Designing an antibody against a bacterial LuxR-type helix-turn-helix protein

An asparagine sits between a leucine and an arginine on one face of a helix, offering an amide that can both donate and accept hydrogen bonds. It lies at the center of the site studied here, on a bacterial HTH luxR-type domain-containing protein. All structures and binding effects that follow come from computation, and none has been measured.

The target sequence is: MKRKRSKRKVVREDRPKLLSRRESQVVELMGKGLSRAEISDRLGVSRKCVSVFIERARAKFHLKTALQLRHLAFRLEENRKMFLQ

The starting antibody Fv is: VH: EVQLQESGPSLVKPSQTLSLTCSVTGDSVSKTLISWIRKFPGNKLEYMGYINSKGNTYYHPSLKSRISITRDTSKNQHYLQLSSVTTEDTATYYCANKGGLYWGEGTLVTVSA VL: DIVLTQSPATLSVTPGDSVSLSCRASQSIYIFLHWYQQKSHESPRLLIKYLSELVSGIPSRFSGSGSGTDFTLSINSVETEDFGMYFCQQTDQLPLTFGGGTKLEIK

Co-folded model of the target and the binder:
Amino acid sequence: MKRKRSKRKVVREDRPKLLSRRESQVVELMGKGLSRAEISDRLGVSRKCVSVFIERARAKFHLKTALQLRHLAFRLEENRKMFLQ
Amino acid sequence: EVQLQESGPSLVKPSQTLSLTCSVTGDSVSKTLISWIRKFPGNKLEYMGYINSKGNTYYHPSLKSRISITRDTSKNQHYLQLSSVTTEDTATYYCANKGGLYWGEGTLVTVSA
Amino acid sequence: DIVLTQSPATLSVTPGDSVSLSCRASQSIYIFLHWYQQKSHESPRLLIKYLSELVSGIPSRFSGSGSGTDFTLSINSVETEDFGMYFCQQTDQLPLTFGGGTKLEIK
């Protein structure tokens, strides 16, 4: 029980990364049915930025298309309302 | 927050109907989806079903012929009835907000002759 | 029904150890996997929802990870109050299902 400190290197911050704040905002708005243009207006960022956030979120969920991401975003919104929100 | 408390008899004889009440209180009380979940000896959890804010129900297929989930919104109470019980229905019964966001304290129901 | 298989069934550790608890789904459930803690004589408490979202009020030593069928609850530096049962739950499909649990106990 003394090896708890065999240095701070024993403890790593290797937690899996979740969506960034912006990625989460974009996915949430996708789940509410907003287009990229509407998301761009709502968040005050360019459409190009929205597309980057969509692509990053898609990759993090291991999905092949943005349409698949939108489908997952709808499911997530409904699941949260029904079961854990 | 929502607070939940189960109540009802702790001993039920085989072939009878188990009847439990879930009293719901809290800041955003009332019209929330309520689930019933039971935990068997040996720590196995079974999702039994729900009643949603509109009064629509879902029942686990294995229980569908014996289960009834109802509510009285004026009393903020939800009810579980499980008919034709056997000793295999011995479990701790919980009501929960939604799919398990907040759980009641649970009540042990023993089915024994 | 989606089967969730938790392992190990029992995990004996000394406070201060870091541990990982496994939950495997019989089919992909994407991120619809949640973790509960149940201490002796208490009701289950939601710890982590949707794969890795830490519930407000839960200590940051708890974290979740996974890949659609293979999920892990990690506890960095177990504290004495952490001993008890841990369950995973899926909400991807009805009926909602739980894993068989992992008992975390003091060595």

Numbering runs sequentially along each chain. Antibody residues are marked VH or VL, and unmarked residues belong to the target. The central asparagine is N79. Around it are the helical residues F61, L72, R75, L76, R80, M82 and F83, and the loop residues R15, K17, L18, L63, L84 and Q85. Each candidate is built on and compared with the template, the best design so far.

What happens when VL CDR1 changes from H to Y at position 34? The substitution is predicted to impair binding. The histidine rests against L84, whereas the tyrosine finds no stable partner and the antibody adopts a different pose. The larger ring may not fit in this space.

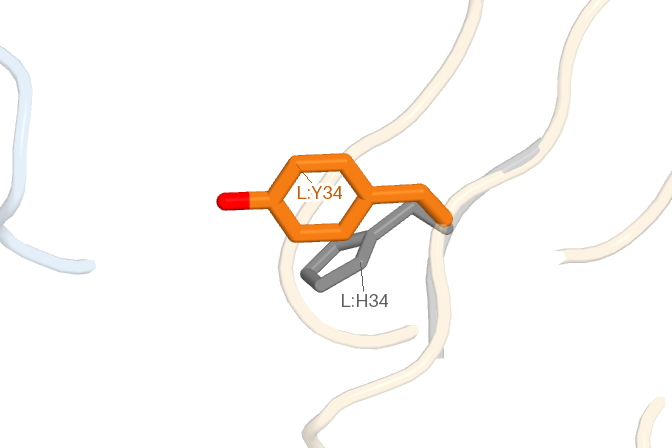
VL H to Y at position 34, with the old binder overlaid on the new pose, has the old side chain in gray and the new in orange, while target residues, blue in other close-ups, are too distant to appear. In every panel, a dashed line is a polar contact in that particular model; the text goes by what most predictions agree on, which may be fewer bonds.

How does a candidate fare with K to R at position 98 of VH CDR3 and I to L at position 31 of VL CDR1? Predicted binding is improved, and this becomes the template. VL L31 keeps the isoleucine's nonpolar contacts with F61 and L76. The VH lysine hydrogen bonds to the backbone of K81 and Q85, but the arginine only grazes M82 through Q85. The contacts do not explain the gain, and neither substitution can be credited alone.

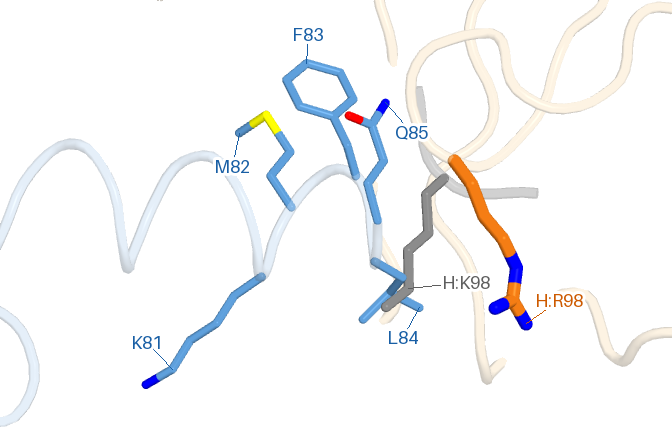
VH K to R at position 98 is shown with target K81, M82, F83, L84 and Q85.

What about I to S at position 34 of VH CDR1, together with G to L at position 100 of VH CDR3? The result is a predicted gain, and both are carried forward. Neither residue at VH 34 holds a contact, but VH L100 makes a backbone-to-backbone hydrogen bond with F83 that the glycine lacks. The pose shifts, bringing VH L101 against L84 and Q85. This closer fit to the target's tail may outweigh the approach of VL K49 to the similarly charged R80.

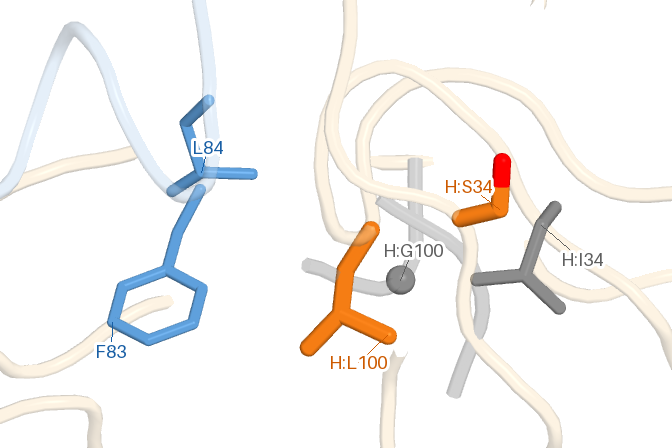
VH G to L at position 100 and I to S at position 34 are shown with target F83 and L84.

What follows from Y to W at position 30 and F to D at position 32, both in VL CDR1? Together they bring a large predicted loss. In the template, VL Y30 touches F61 and L72, and VL F32 lies across L72, R75, L76 and N79. The candidate has no reliable pose, so its contacts cannot be read. Placing a charge against leucines is a plausible cause, though the bulkier tryptophan could contribute.

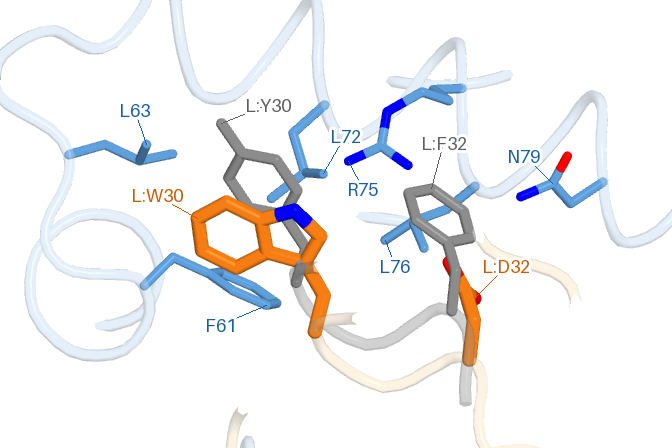
VL Y to W at position 30 and F to D at position 32 are shown with target F61, L63, L72, R75, L76 and N79.

And if VL takes F to L at position 32 and, in CDR2, S to T at position 52? This candidate is far inferior by the score. The leucine reaches L76 and N79 but misses L72 and R75, and the threonine gives up the serine's faint contact with K17. The pose moves, and VH L101 leaves the tail. Although the substitutions are not separated, the helix face seems to need the breadth of an aromatic ring.

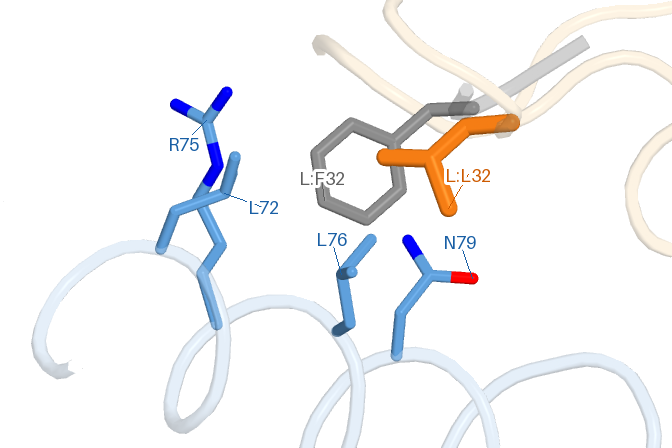
VL F to L at position 32 is shown with target L72, R75, L76 and N79.

What does R to T at position 98 of VH do? It is computed to be unfavorable. The arginine now lies against Q85, while the shorter threonine only brushes F83 and Q85. VL K49 gains a hydrogen bond to the Q85 backbone, but VH L101 loses L84 and Q85. A long side chain here probably helps hold the tail against VH CDR3.

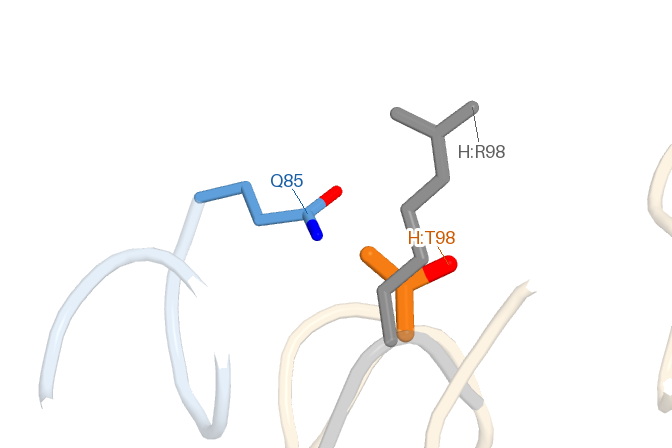
VH R to T at position 98 is shown with target Q85.

How does VL CDR3 respond to T to V at position 91 and D to Y at position 92? Predicted binding is sharply reduced. Valine keeps the backbone hydrogen bond to N79 but loses the one from the threonine hydroxyl, along with the F83 contact. Tyrosine still hydrogen bonds to R75 but cannot replace the aspartate's salt bridge. The pose shifts, and VH loses contacts with M82, F83 and L84. Either polar interaction, or both, may anchor the antibody.

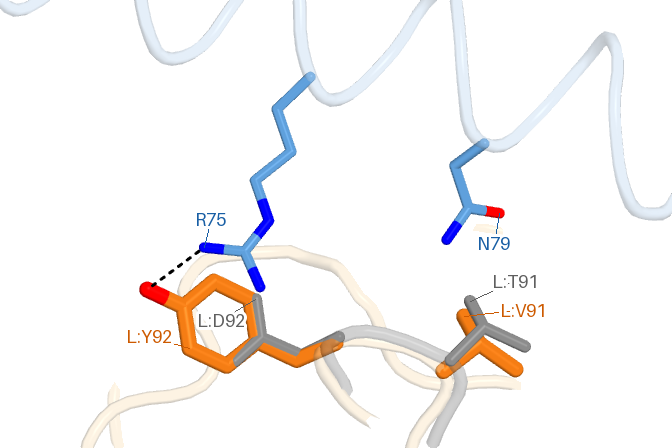
VL T to V at position 91 and D to Y at position 92 are shown with target R75 and N79, with the old binder overlaid on the new pose.

What is the effect of Y to D at position 30 of VL? It is predicted to impair binding. The aspartate keeps L72, loses F61 and forms a salt bridge with R75. That arginine already pairs with VL D92 in the template, so a second acid may add too little to pay for putting a charge beside nonpolar residues.

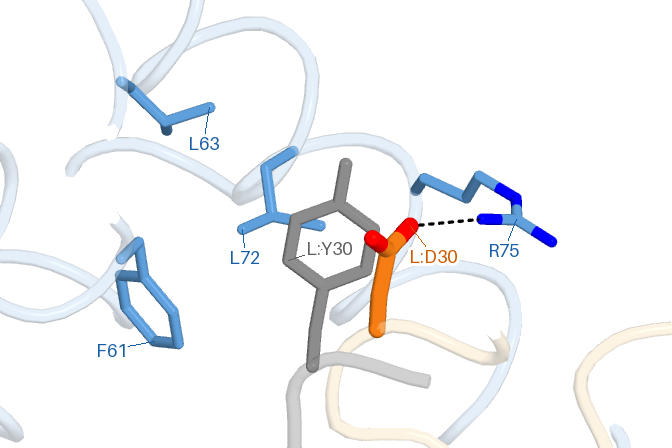
VL Y to D at position 30 is shown with target F61, L63, L72 and R75.

Does E to Q at position 53 of VL CDR2 make a difference? It gives a predicted loss. The glutamate forms a salt bridge with R80, but the glutamine, similar in size and neutral, makes no lasting contact. VH L101 also slips off the tail. The negative charge probably matters, especially with positive VL K49 close to R80.

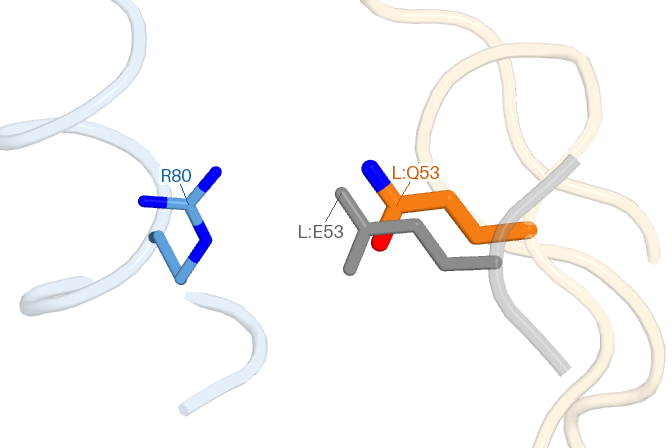
VL E to Q at position 53 is shown with target R80.

What comes of Y to Q at position 50 in the same VL loop? Predicted binding is reduced. The tyrosine lies against L76, N79, R80 and L84, and hydrogen bonds to the N79 side chain and the backbone of N79 and R80. Glutamine finds hydrogen bonds to R80 and the L76 backbone but abandons N79. A flexible amide appears to be a poor replacement for a ring offering both surface and a hydroxyl.

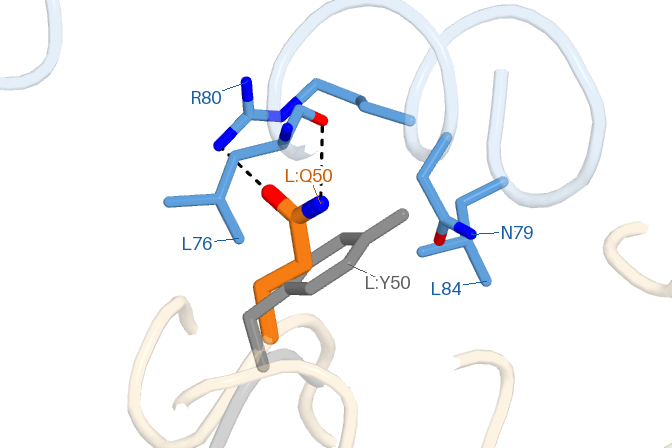
VL Y to Q at position 50 is shown with target L76, N79, R80 and L84.

Where do G to D at position 99 of VH and Y to E at position 30 of VL lead? The pair is computed to be strongly unfavorable. VH D99 only skims F83, where the glycine skims M82 and F83. VL E30 trades F61 and L72 for a salt bridge with R75. As the pose shifts, VH L101 loses the tail and VL L51 loses L18. Both new acids sit near nonpolar surface, and either could be costly.

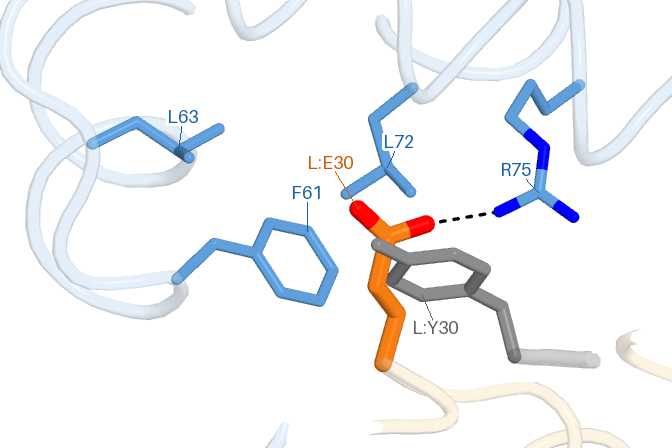
VL Y to E at position 30 is shown with target F61, L63, L72 and R75.

What about S to D at position 52 of VL? It is predicted to improve binding and joins the template. Where the serine hardly reaches K17, the aspartate rests against it and hydrogen bonds to the L18 backbone, although VL Y30 loses F61. A carboxylate is a good acceptor for a backbone NH, and it plausibly suits this lysine- and arginine-rich loop even without a salt bridge.

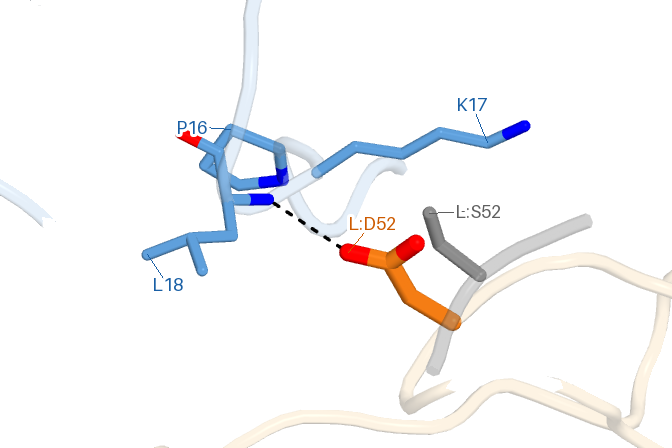
VL S to D at position 52 is shown with target P16, K17 and L18.

How do L to D at position 51 and T to N at position 91 of VL perform? The candidate is inferior by the score. VL N91 preserves both hydrogen bonds to N79 and the F83 contact, while VL D51 keeps only a trace of the leucine's contact with L18. That lost nonpolar contact is the likelier cause, though the pairing leaves this uncertain.

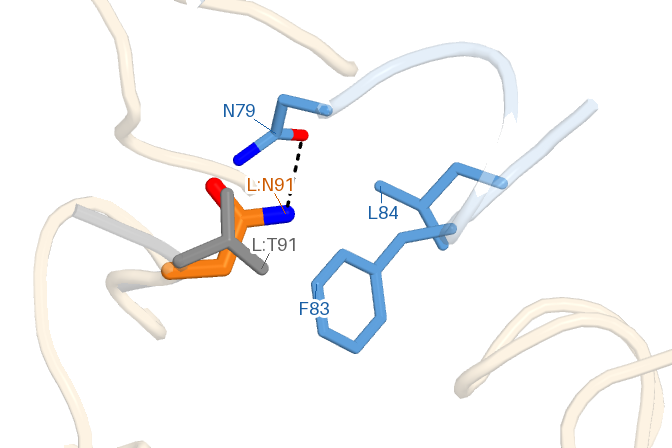
VL T to N at position 91 is shown with target N79, F83 and L84.

What if VL instead takes L to F at position 51? The outcome is a predicted loss. Both side chains touch L18, so the contacts give no clear reason. The rigid ring may simply fit less well.

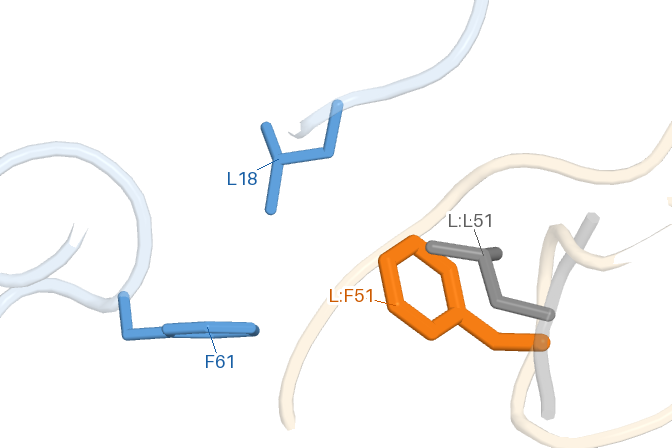
VL L to F at position 51 is shown with target L18 and F61.

Does N to S at position 56 of VH CDR2 matter? Predicted binding is essentially unchanged, and the template stays. Neither residue makes a steady contact with the target, which fits a position outside the interface.

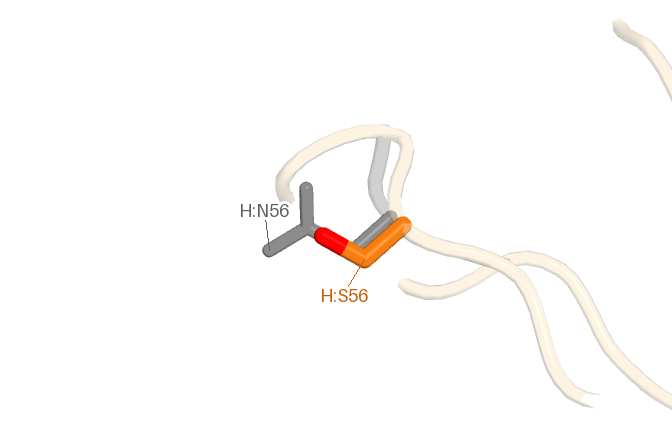
VH N to S at position 56 is shown, with no target residue near enough to draw.

What results from G to P at position 99 and L to I at position 100 of VH? The pair is computed to be about neutral and is not kept. Proline settles against F83, and isoleucine retains the backbone hydrogen bond while touching F83 and L84. These additions may be offset elsewhere: VH L101 loses Q85, VL H34 loses L84, and VL D92 loses its backbone hydrogen bond to R75.

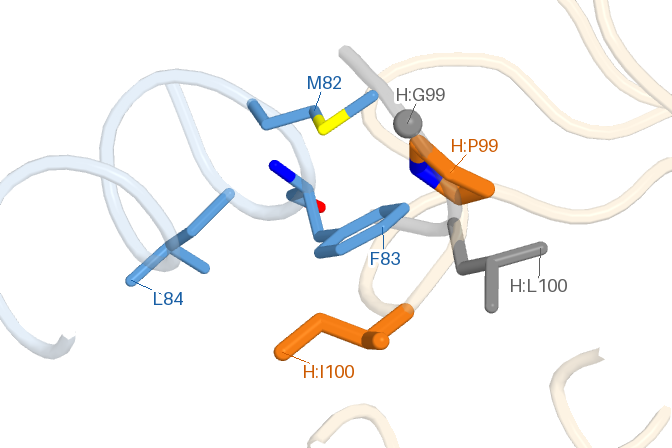
VH G to P at position 99 and L to I at position 100 are shown with target M82, F83 and L84.

And how does Y to V at position 30 of VL compare? It is about level by the score, so the tyrosine remains. Valine touches F61 and L72, while the tyrosine now touches only L72. Set beside the acids tried here, this suggests that nonpolar character matters more than a ring.

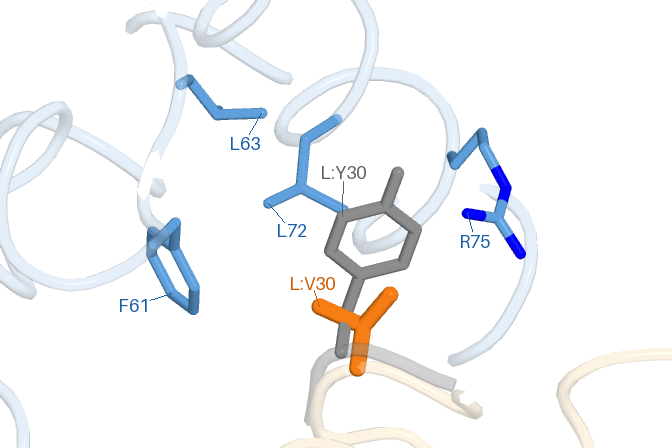
VL Y to V at position 30 is shown with target F61, L63, L72 and R75.

The best design overall carries I to S at position 34, K to R at position 98 and G to L at position 100 in VH, with I to L at position 31 and S to D at position 52 in VL. Its predicted binding is far better than that of the starting antibody, and its interface is modelled with confidence.

Its sequence is: VH: EVQLQESGPSLVKPSQTLSLTCSVTGDSVSKTLSSWIRKFPGNKLEYMGYINSKGNTYYHPSLKSRISITRDTSKNQHYLQLSSVTTEDTATYYCANRGLLYWGEGTLVTVSA VL: DIVLTQSPATLSVTPGDSVSLSCRASQSIYLFLHWYQQKSHESPRLLIKYLDELVSGIPSRFSGSGSGTDFTLSINSVETEDFGMYFCQQTDQLPLTFGGGTKLEIK

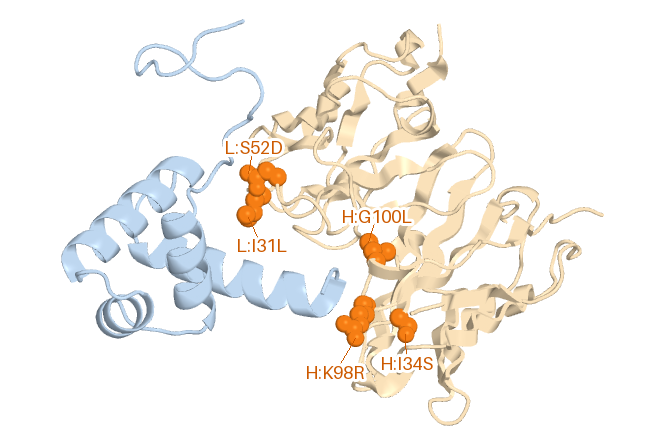
The final complex has the target in pale blue, the binder in pale orange and the side chains that differ from the start as orange spheres.

The predictions favor a binder that covers the helix with aromatic rings: phenylalanine at VL 32 across L72, R75, L76 and N79, and tyrosine at VL 50 between L76 and L84. They favor a hydrogen-bonding side chain at VL 91 for N79, and acids at VL 92 for R75, VL 53 for R80 and VL 52 for the K17–L18 loop. Nonpolar surface around F61, L72 and L18 is best met by tyrosine or valine at VL 30 and leucines at VL 31 and 51. At the tail, the favored arrangement is a long arginine at VH 98, a backbone hydrogen bond from VH 100 to F83, and leucine at VH 101 against L84 and Q85.

They disfavor larger rings at VL 34 and 51, loss of the rings at VL 32 and 50, and removal of the acids paired with R75 and R80. Although the target is rich in positive charge, the predictions also weigh against acids that displace nonpolar contacts, even when a new salt bridge forms.